A binder for this site on the anti-sigma factor antagonist from Brumimicrobium faced a mixed chemical problem. The helices there presented leucine, isoleucine and valine side chains among serines, an asparagine and several basic residues, so covering the greasy surface risked burying polar groups without partners. All structures were modelled, and every effect on binding was a computational judgement of the predicted interface, not a measurement.

Target sequence: MSFSTQLEIQSSICILFFSGTILTKEKVDETLAIVDHELENGQKKFIIDLKELKQINSSGLNLILRIFTHIRNKGGELFLINANKTVSELFKISKLNTVFNISADKQAAINQLNAPEA

Starting nanobody sequence: DVQLVESGGGLVHPGGSLRLSCAASGRTDSIFAVGWFRQAPGKDREFVAAIFWNVDVGYYADSVQGRFTISRDNDKNSVYLQMNSLKPEDTAVYYCAALVNVGALDDEDDYDYWGRGTQVTVSS

The two are predicted to dock like this:
């Protein structure tokens, strides 16, 4: 199944639903364009939902890294949710779990994104 | 800080092979990934390949996929780029770079430390 991204906006939070396992340059560019468009519109709060992502390769990791840097460079915040065991283990081995904000579920991520700035 | 030294460049005929090495020293425990970039005369520097420091997972530019292999040797704090089936368009200065602050593997602006480069020339 080819990779795809679906955007939903809930209470000023942009939720990106990832699915599929194979990335093409076209799909990477489309996903980044979605994120950049929302950043240009002033959105600062993002969640990537990984529930439908069975596994991730180097291209998928790099896409998440590019999304992370684009959001960070605009002063935004990104959370990852619903990673399965295989994807979570890859985050640990690569040490990305020490960099990414990873939450147990969507509501936990929403609560943290909506918390007053410390 | 991280220091990077490239080696292994040289002159080779089309279809030949070279193996580039990148030796890292200093705060190597801070490295997230190592990448190779190249710059031909009169052109912008472009991404070639990158590898995570702690896991044997490589990411490649489309132009080198299937011909180049990136690898690492944990014991030597070194990253290697095996370049096979070389073409004249692979002629460039090849740079090793370290990604310490997490960023995109193929975005040169995210890389924190750079080697001085090694010349690769593919010519008849």
């Amino acid at each position: 199944m080819s990779f795809s991204t679906q955007l939903e906006i809930q209470s000023s939070i942009c939720i990106l639903f990832f699915s599929g396992t194979i990335l093409t340059k076209e799909k990477v560019d489309e996903t980044l364009a979605i994120v950049d468009h929302e950043l240009e519109n002033g959105q600062k709060k993002f969640i990537i939902d990984l529930k439908e992502l069975k596994q991730i390769n180097s291209s998928g990791l790099n896409l998440i890294l590019r999304i992370f840097t684009h959001i960070r460079n605009k002063g935004g915040e990104l959370f990852l949710i619903n990673a399965n065991k295989t994807v979570s283990e890859l985050f640990k081995i690569s040490k990305l779990n020490t960099v990414f904000n990873i939450s147990a579920d969507k509501q936990a991520a929403i609560n943290q994104l909506n918390a007053p700035e410390a | 800080d991280v220091q990077l030294v490239e080696s292994g460049g040289g002159l080779v005929h089309p279809g030949g092979s070279l193996r580039l090495s990148c030796a890292a020293s200093g705060r190597t425990d801070s490295i997230f990934a190592v990448g190779w970039f190249r710059q031909a005369p009169g052109k912008d520097r472009e991404f070639v390949a990158a590898i995570f420091w702690n896991v044997d997972v490589g990411y490649y530019a489309d132009s080198v996929q299937g011909r180049f292999t990136i690898s690492r040797d944990n014991d030597k704090n070194s990253v290697y780029l095996q370049m096979n089936s070389l073409k004249p368009e692979d002629t460039a200065v090849y740079y090793c770079a370290a990604l310490v602050n997490v960023g995109a593997l193929d975005d040169e602006d995210d890389y924190d430390y750079w080697g001085r480069g090694t010349q690769v020339t593919v010519s008849s």

Residues were numbered sequentially along each chain, not by an antibody scheme. Every substitution was in the nanobody.

## Design 1

V102->M and L105->R, both in CDR3, were expected to hurt binding badly relative to the starting design. V102 had rested on target V99 and L105 on target N62, with backbone hydrogen bonds to target R72 and N62, respectively. The variant could not be placed reliably, leaving the effects of extra length and new charge unresolved.

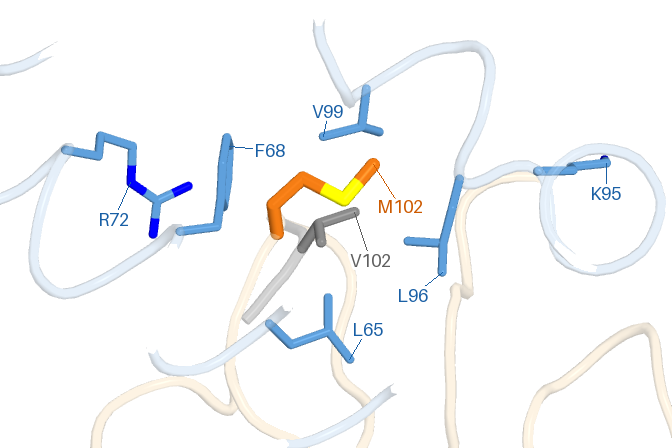
V102->M on the earlier pose near target F68, R72, L96 and V99, with the old side chain gray, the new one orange and target residues blue. Throughout, dashed lines are the polar contacts of just the one model drawn; only those that persist from model to model count as bonds in the text.

## Design 2

Y59->E in CDR2, paired with L105->H, was also expected to hurt severely. Y59 had covered target S58, S59 and N62, the last shared with L105. No dependable complex emerged, perhaps because both residues around that asparagine had become more polar.

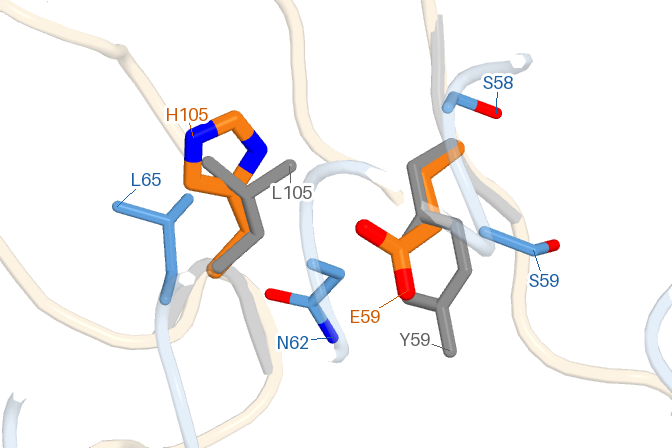
Y59->E and L105->H on the earlier pose, with target S58, S59, N62 and L65.

## Design 3

The CDR3 pair N101->F and L105->P was expected to hurt. The nanobody bound differently in the model: P105 lay against target S94 and K95 instead of N62, while F101, at a previously unengaged position, only grazed target S58. Proline restricts the backbone and lacks an amide hydrogen, which may have favored the rearrangement.

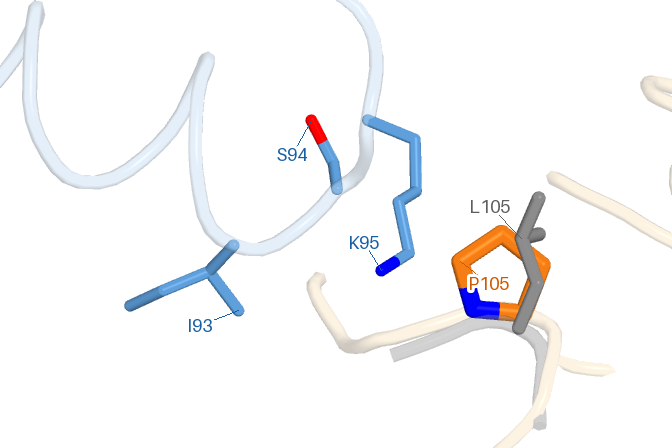
L105->P beside target I93, S94 and K95, with the old binder laid onto the new pose.

## Design 4

A large loss was expected from F32->L in CDR1 with D110->T in CDR3. F32 had lain against target L65 and L96, and D110 had brushed target T69. Neither replacement held a steady contact, although nanobody F52 now reached L96. Leucine may have been too small to stand in for the ring, but its effect was not isolated.

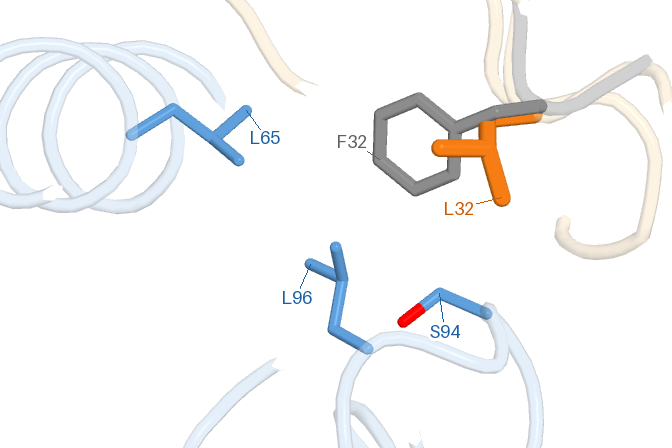
F32->L with target L65, S94 and L96.

## Design 5

V102->P was expected to make no real difference. Proline kept the contact with target V99 and the backbone hydrogen bond to target R72, presumably through its carbonyl. Either compact, nonpolar residue seemed to fit, and the starting sequence remained the best design so far.

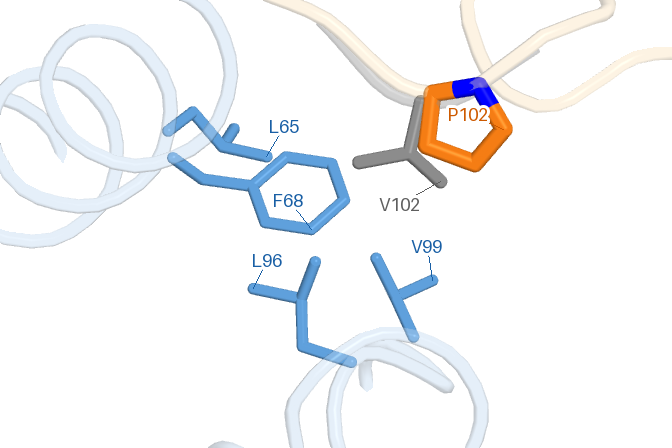
V102->P with target L65, F68, L96 and V99.

## Design 6

Combining D29->S in CDR1 with A104->D in CDR3 was expected to hurt greatly. D29 had made no steady target contact, whereas A104 had sat against target R66. An aspartate might have paired with that arginine, but the model found no convincing complex.

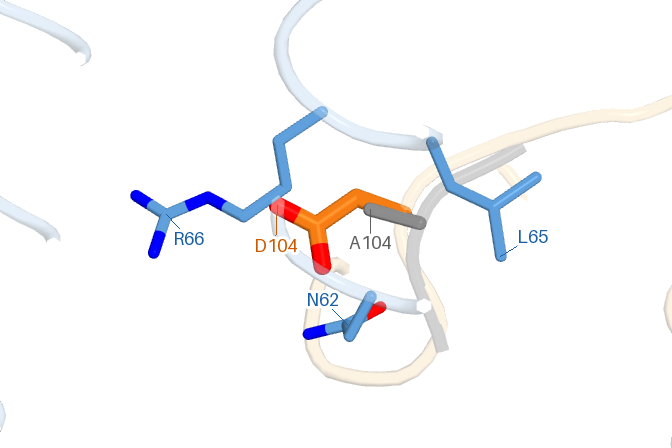
A104->D on the earlier pose, with target N62, L65 and R66.

## Design 7

On its own, N54->D in CDR2 was expected to be very harmful. N54 had lain against target K95, and the variant had no trustworthy placement. That contact did not explain the loss. Possibly the amide's hydrogen-bond donor mattered more than a negative charge near lysine.

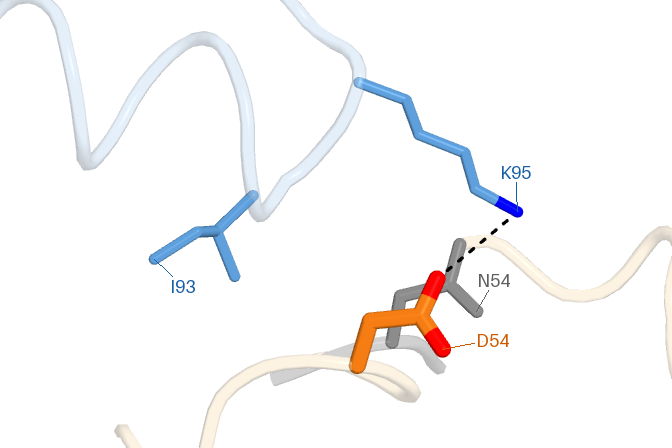
N54->D with target I93 and K95.

## Design 8

Y59->K was expected to hurt sharply. Where tyrosine had spread across target S58, S59 and N62, lysine offered a flexible, charged chain, and the binding geometry became uncertain. Since glutamate had also fared poorly here, albeit in a pair, loss of the ring seemed a likelier cause than the sign of the charge.

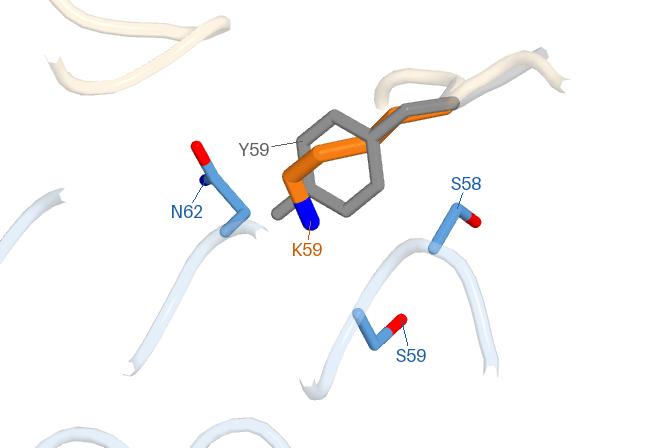
Y59->K on the earlier pose, with target S58, S59 and N62.

## Design 9

Together, F32->Y and the CDR3 substitution D106->V were expected to do heavy damage. The first added a hydroxyl to the ring contacting target L65 and L96, and the second removed a side chain that had hydrogen-bonded to target N62. Either could have accounted for the lack of a reliable complex.

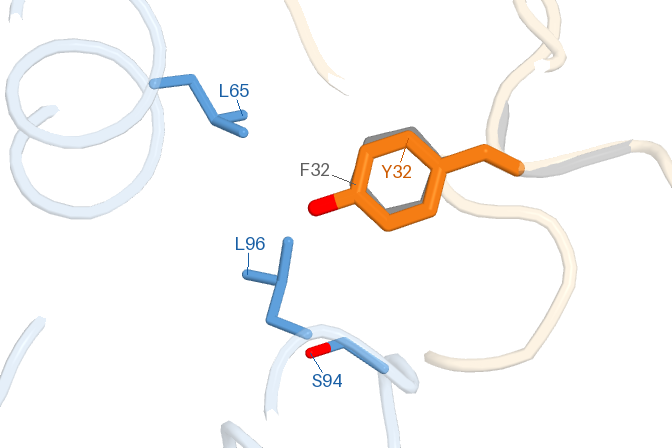
F32->Y on the earlier pose, with target L65, S94 and L96.

## Design 10

D110->E was expected to help. Aspartate had only skimmed target T69, whereas glutamate formed a salt bridge with target R72. One extra methylene apparently brought the same charge within reach of a partner. This became the best design so far, and E110 was carried forward.

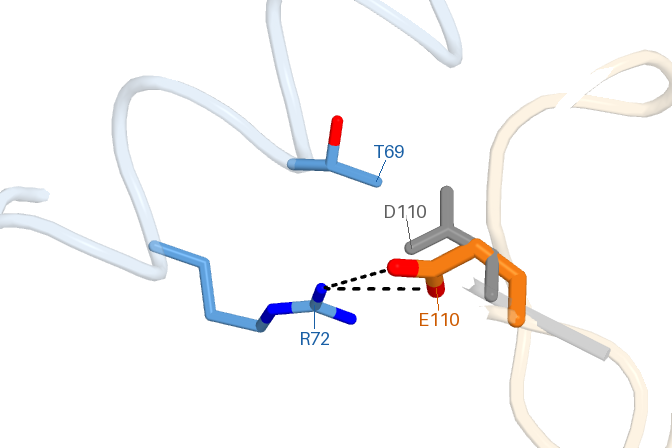
D110->E with target T69 and R72.

## Design 11

Against the E110 design, L105->R with E110->Q was expected to hurt considerably. Glutamine removed the charge that had paired with target R72, while arginine put a charge where leucine had contacted target N62 and L65. The complex was no longer well defined, and the two effects could not be separated.

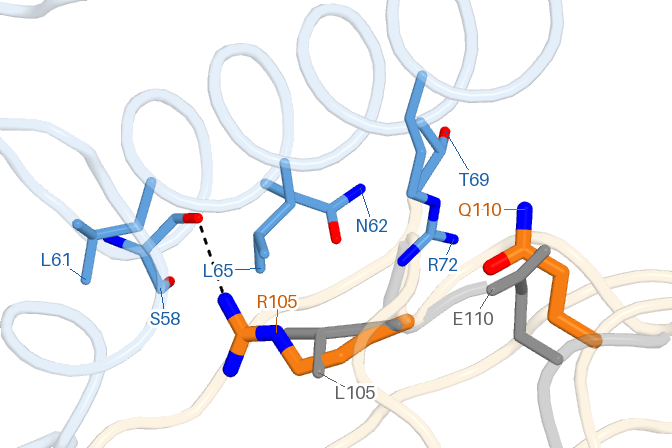
L105->R and E110->Q with target L61, N62, L65, T69 and R72.

## Design 12

Two CDR2 substitutions, F52->L and V55->P, were expected to help. F52 had pressed on target L61 and L65, but leucine made only slight contact with L61. P55 kept valine's contacts with target L90 and I93, though not S94, and nanobody Y59 gained a hydrogen bond to target N62. A smaller side chain and a stiffer loop may have let CDR2 settle better, although neither could be credited alone. Both were kept in the new best design so far.

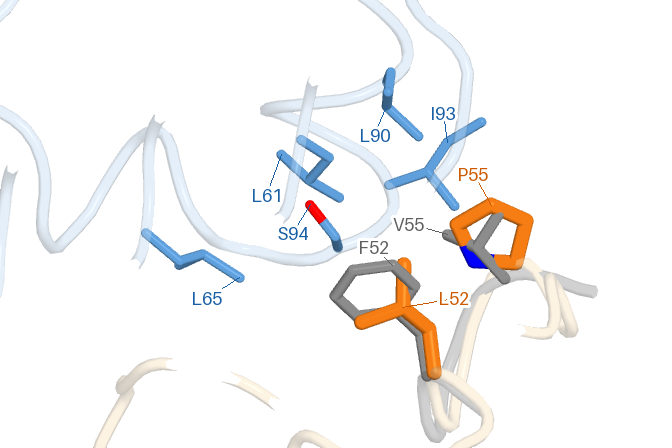
F52->L and V55->P with target L61, L65, L90, I93 and S94.

## Design 13

A104->D, now alone and in the updated background, was expected to hurt badly. Alanine had again rested on target R66, and aspartate again yielded no credible complex. This suggested a snug position with little room for a larger group that is costly to strip of water, even beside an opposite charge.

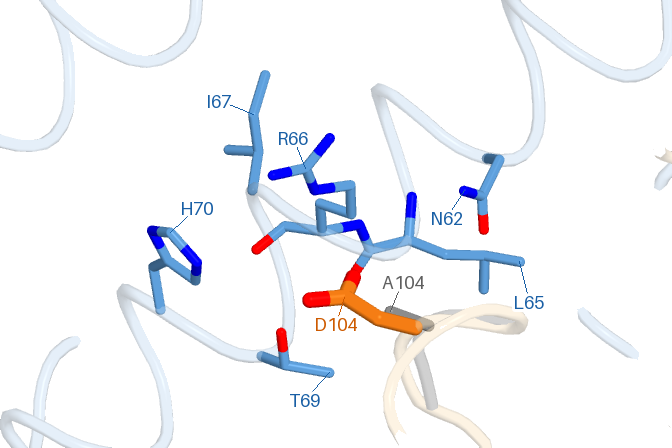
A104->D on the earlier pose, with target N62, L65, R66 and T69.

## Design 14

A steep decline was expected for L52->I with Y59->N. Isoleucine sat more firmly against target L61 than leucine had. N59 hydrogen-bonded to the backbone of target S58 and still touched N62, but lost tyrosine's hydrogen bond to N62 and its packing on S58 and S59. As before, removal of the ring was a plausible cause, though isoleucine may have contributed.

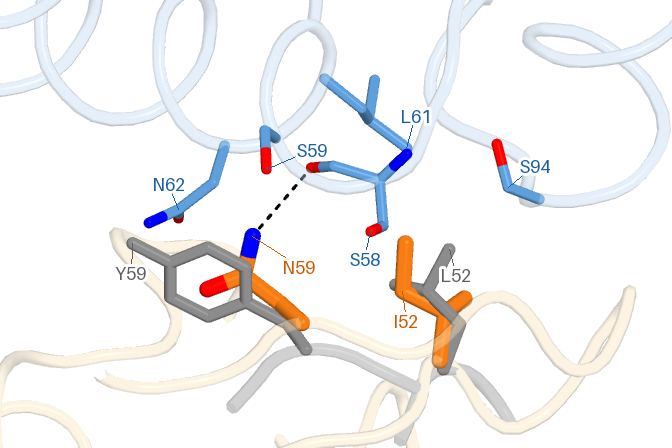
L52->I and Y59->N with target S58, S59, L61 and N62.

## Design 15

V57->L in CDR2 was expected to help relative to design 12. Valine had by then only brushed target S58, and the longer leucine lay properly against it, probably closing a small gap. The substitution was retained.

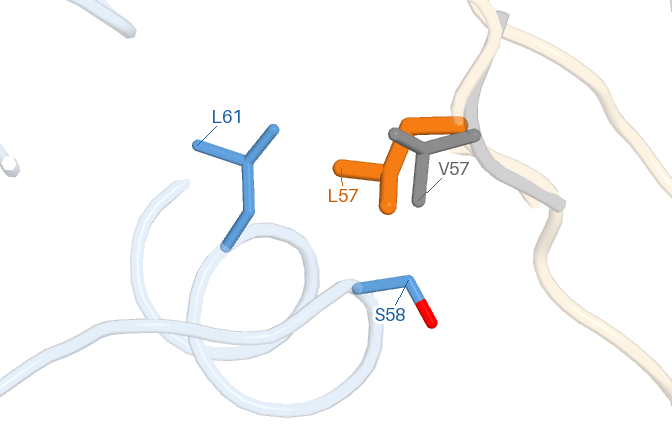
V57->L with target S58 and L61.

## What the predictions favored

Design 15 was the best overall, carrying F52->L, V55->P, V57->L and D110->E. Its interface was modelled with confidence and predicted to be far better than the starting one.

Final nanobody sequence: DVQLVESGGGLVHPGGSLRLSCAASGRTDSIFAVGWFRQAPGKDREFVAAILWNPDLGYYADSVQGRFTISRDNDKNSVYLQMNSLKPEDTAVYYCAALVNVGALDDEDEYDYWGRGTQVTVSS

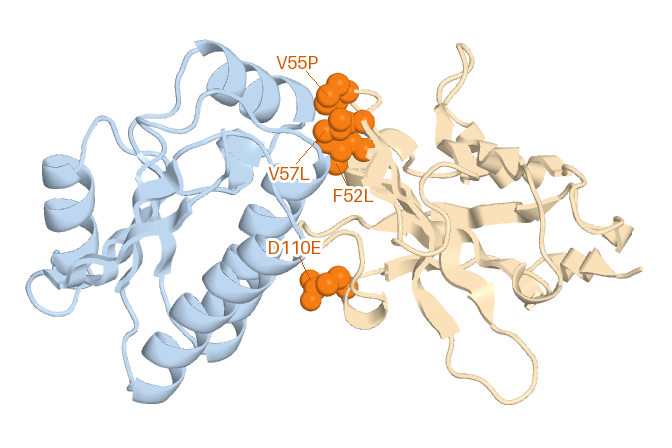
The final complex, with the target pale blue, the nanobody pale orange and side chains differing from the start as orange spheres.

The predictions favored nonpolar cover for the target's hydrophobic surface: F32 on target L65 and L96, P55 on target L90, I93 and S94, and valine or proline at 102 on target V99. Target N62 was a polar hub, hydrogen-bonded by nanobody Y59, D106 and the backbone of L105, whose side chain also reached target L65. Evidence for keeping F32, L105 and D106 came only from paired substitutions.

Elsewhere, the models preferred an aromatic ring at 59, a small residue at 104 and neutral N54, which in the final complex hydrogen-bonded to the backbone of target I93. Reach also mattered: leucine at 57 met target S58, which was hydrogen-bonded to the nanobody's G58 backbone, and glutamate at 110 met target R72. The predictions argued against charge at 59 or 105, and against aspartate at 54 or 104 despite the basic target residues nearby.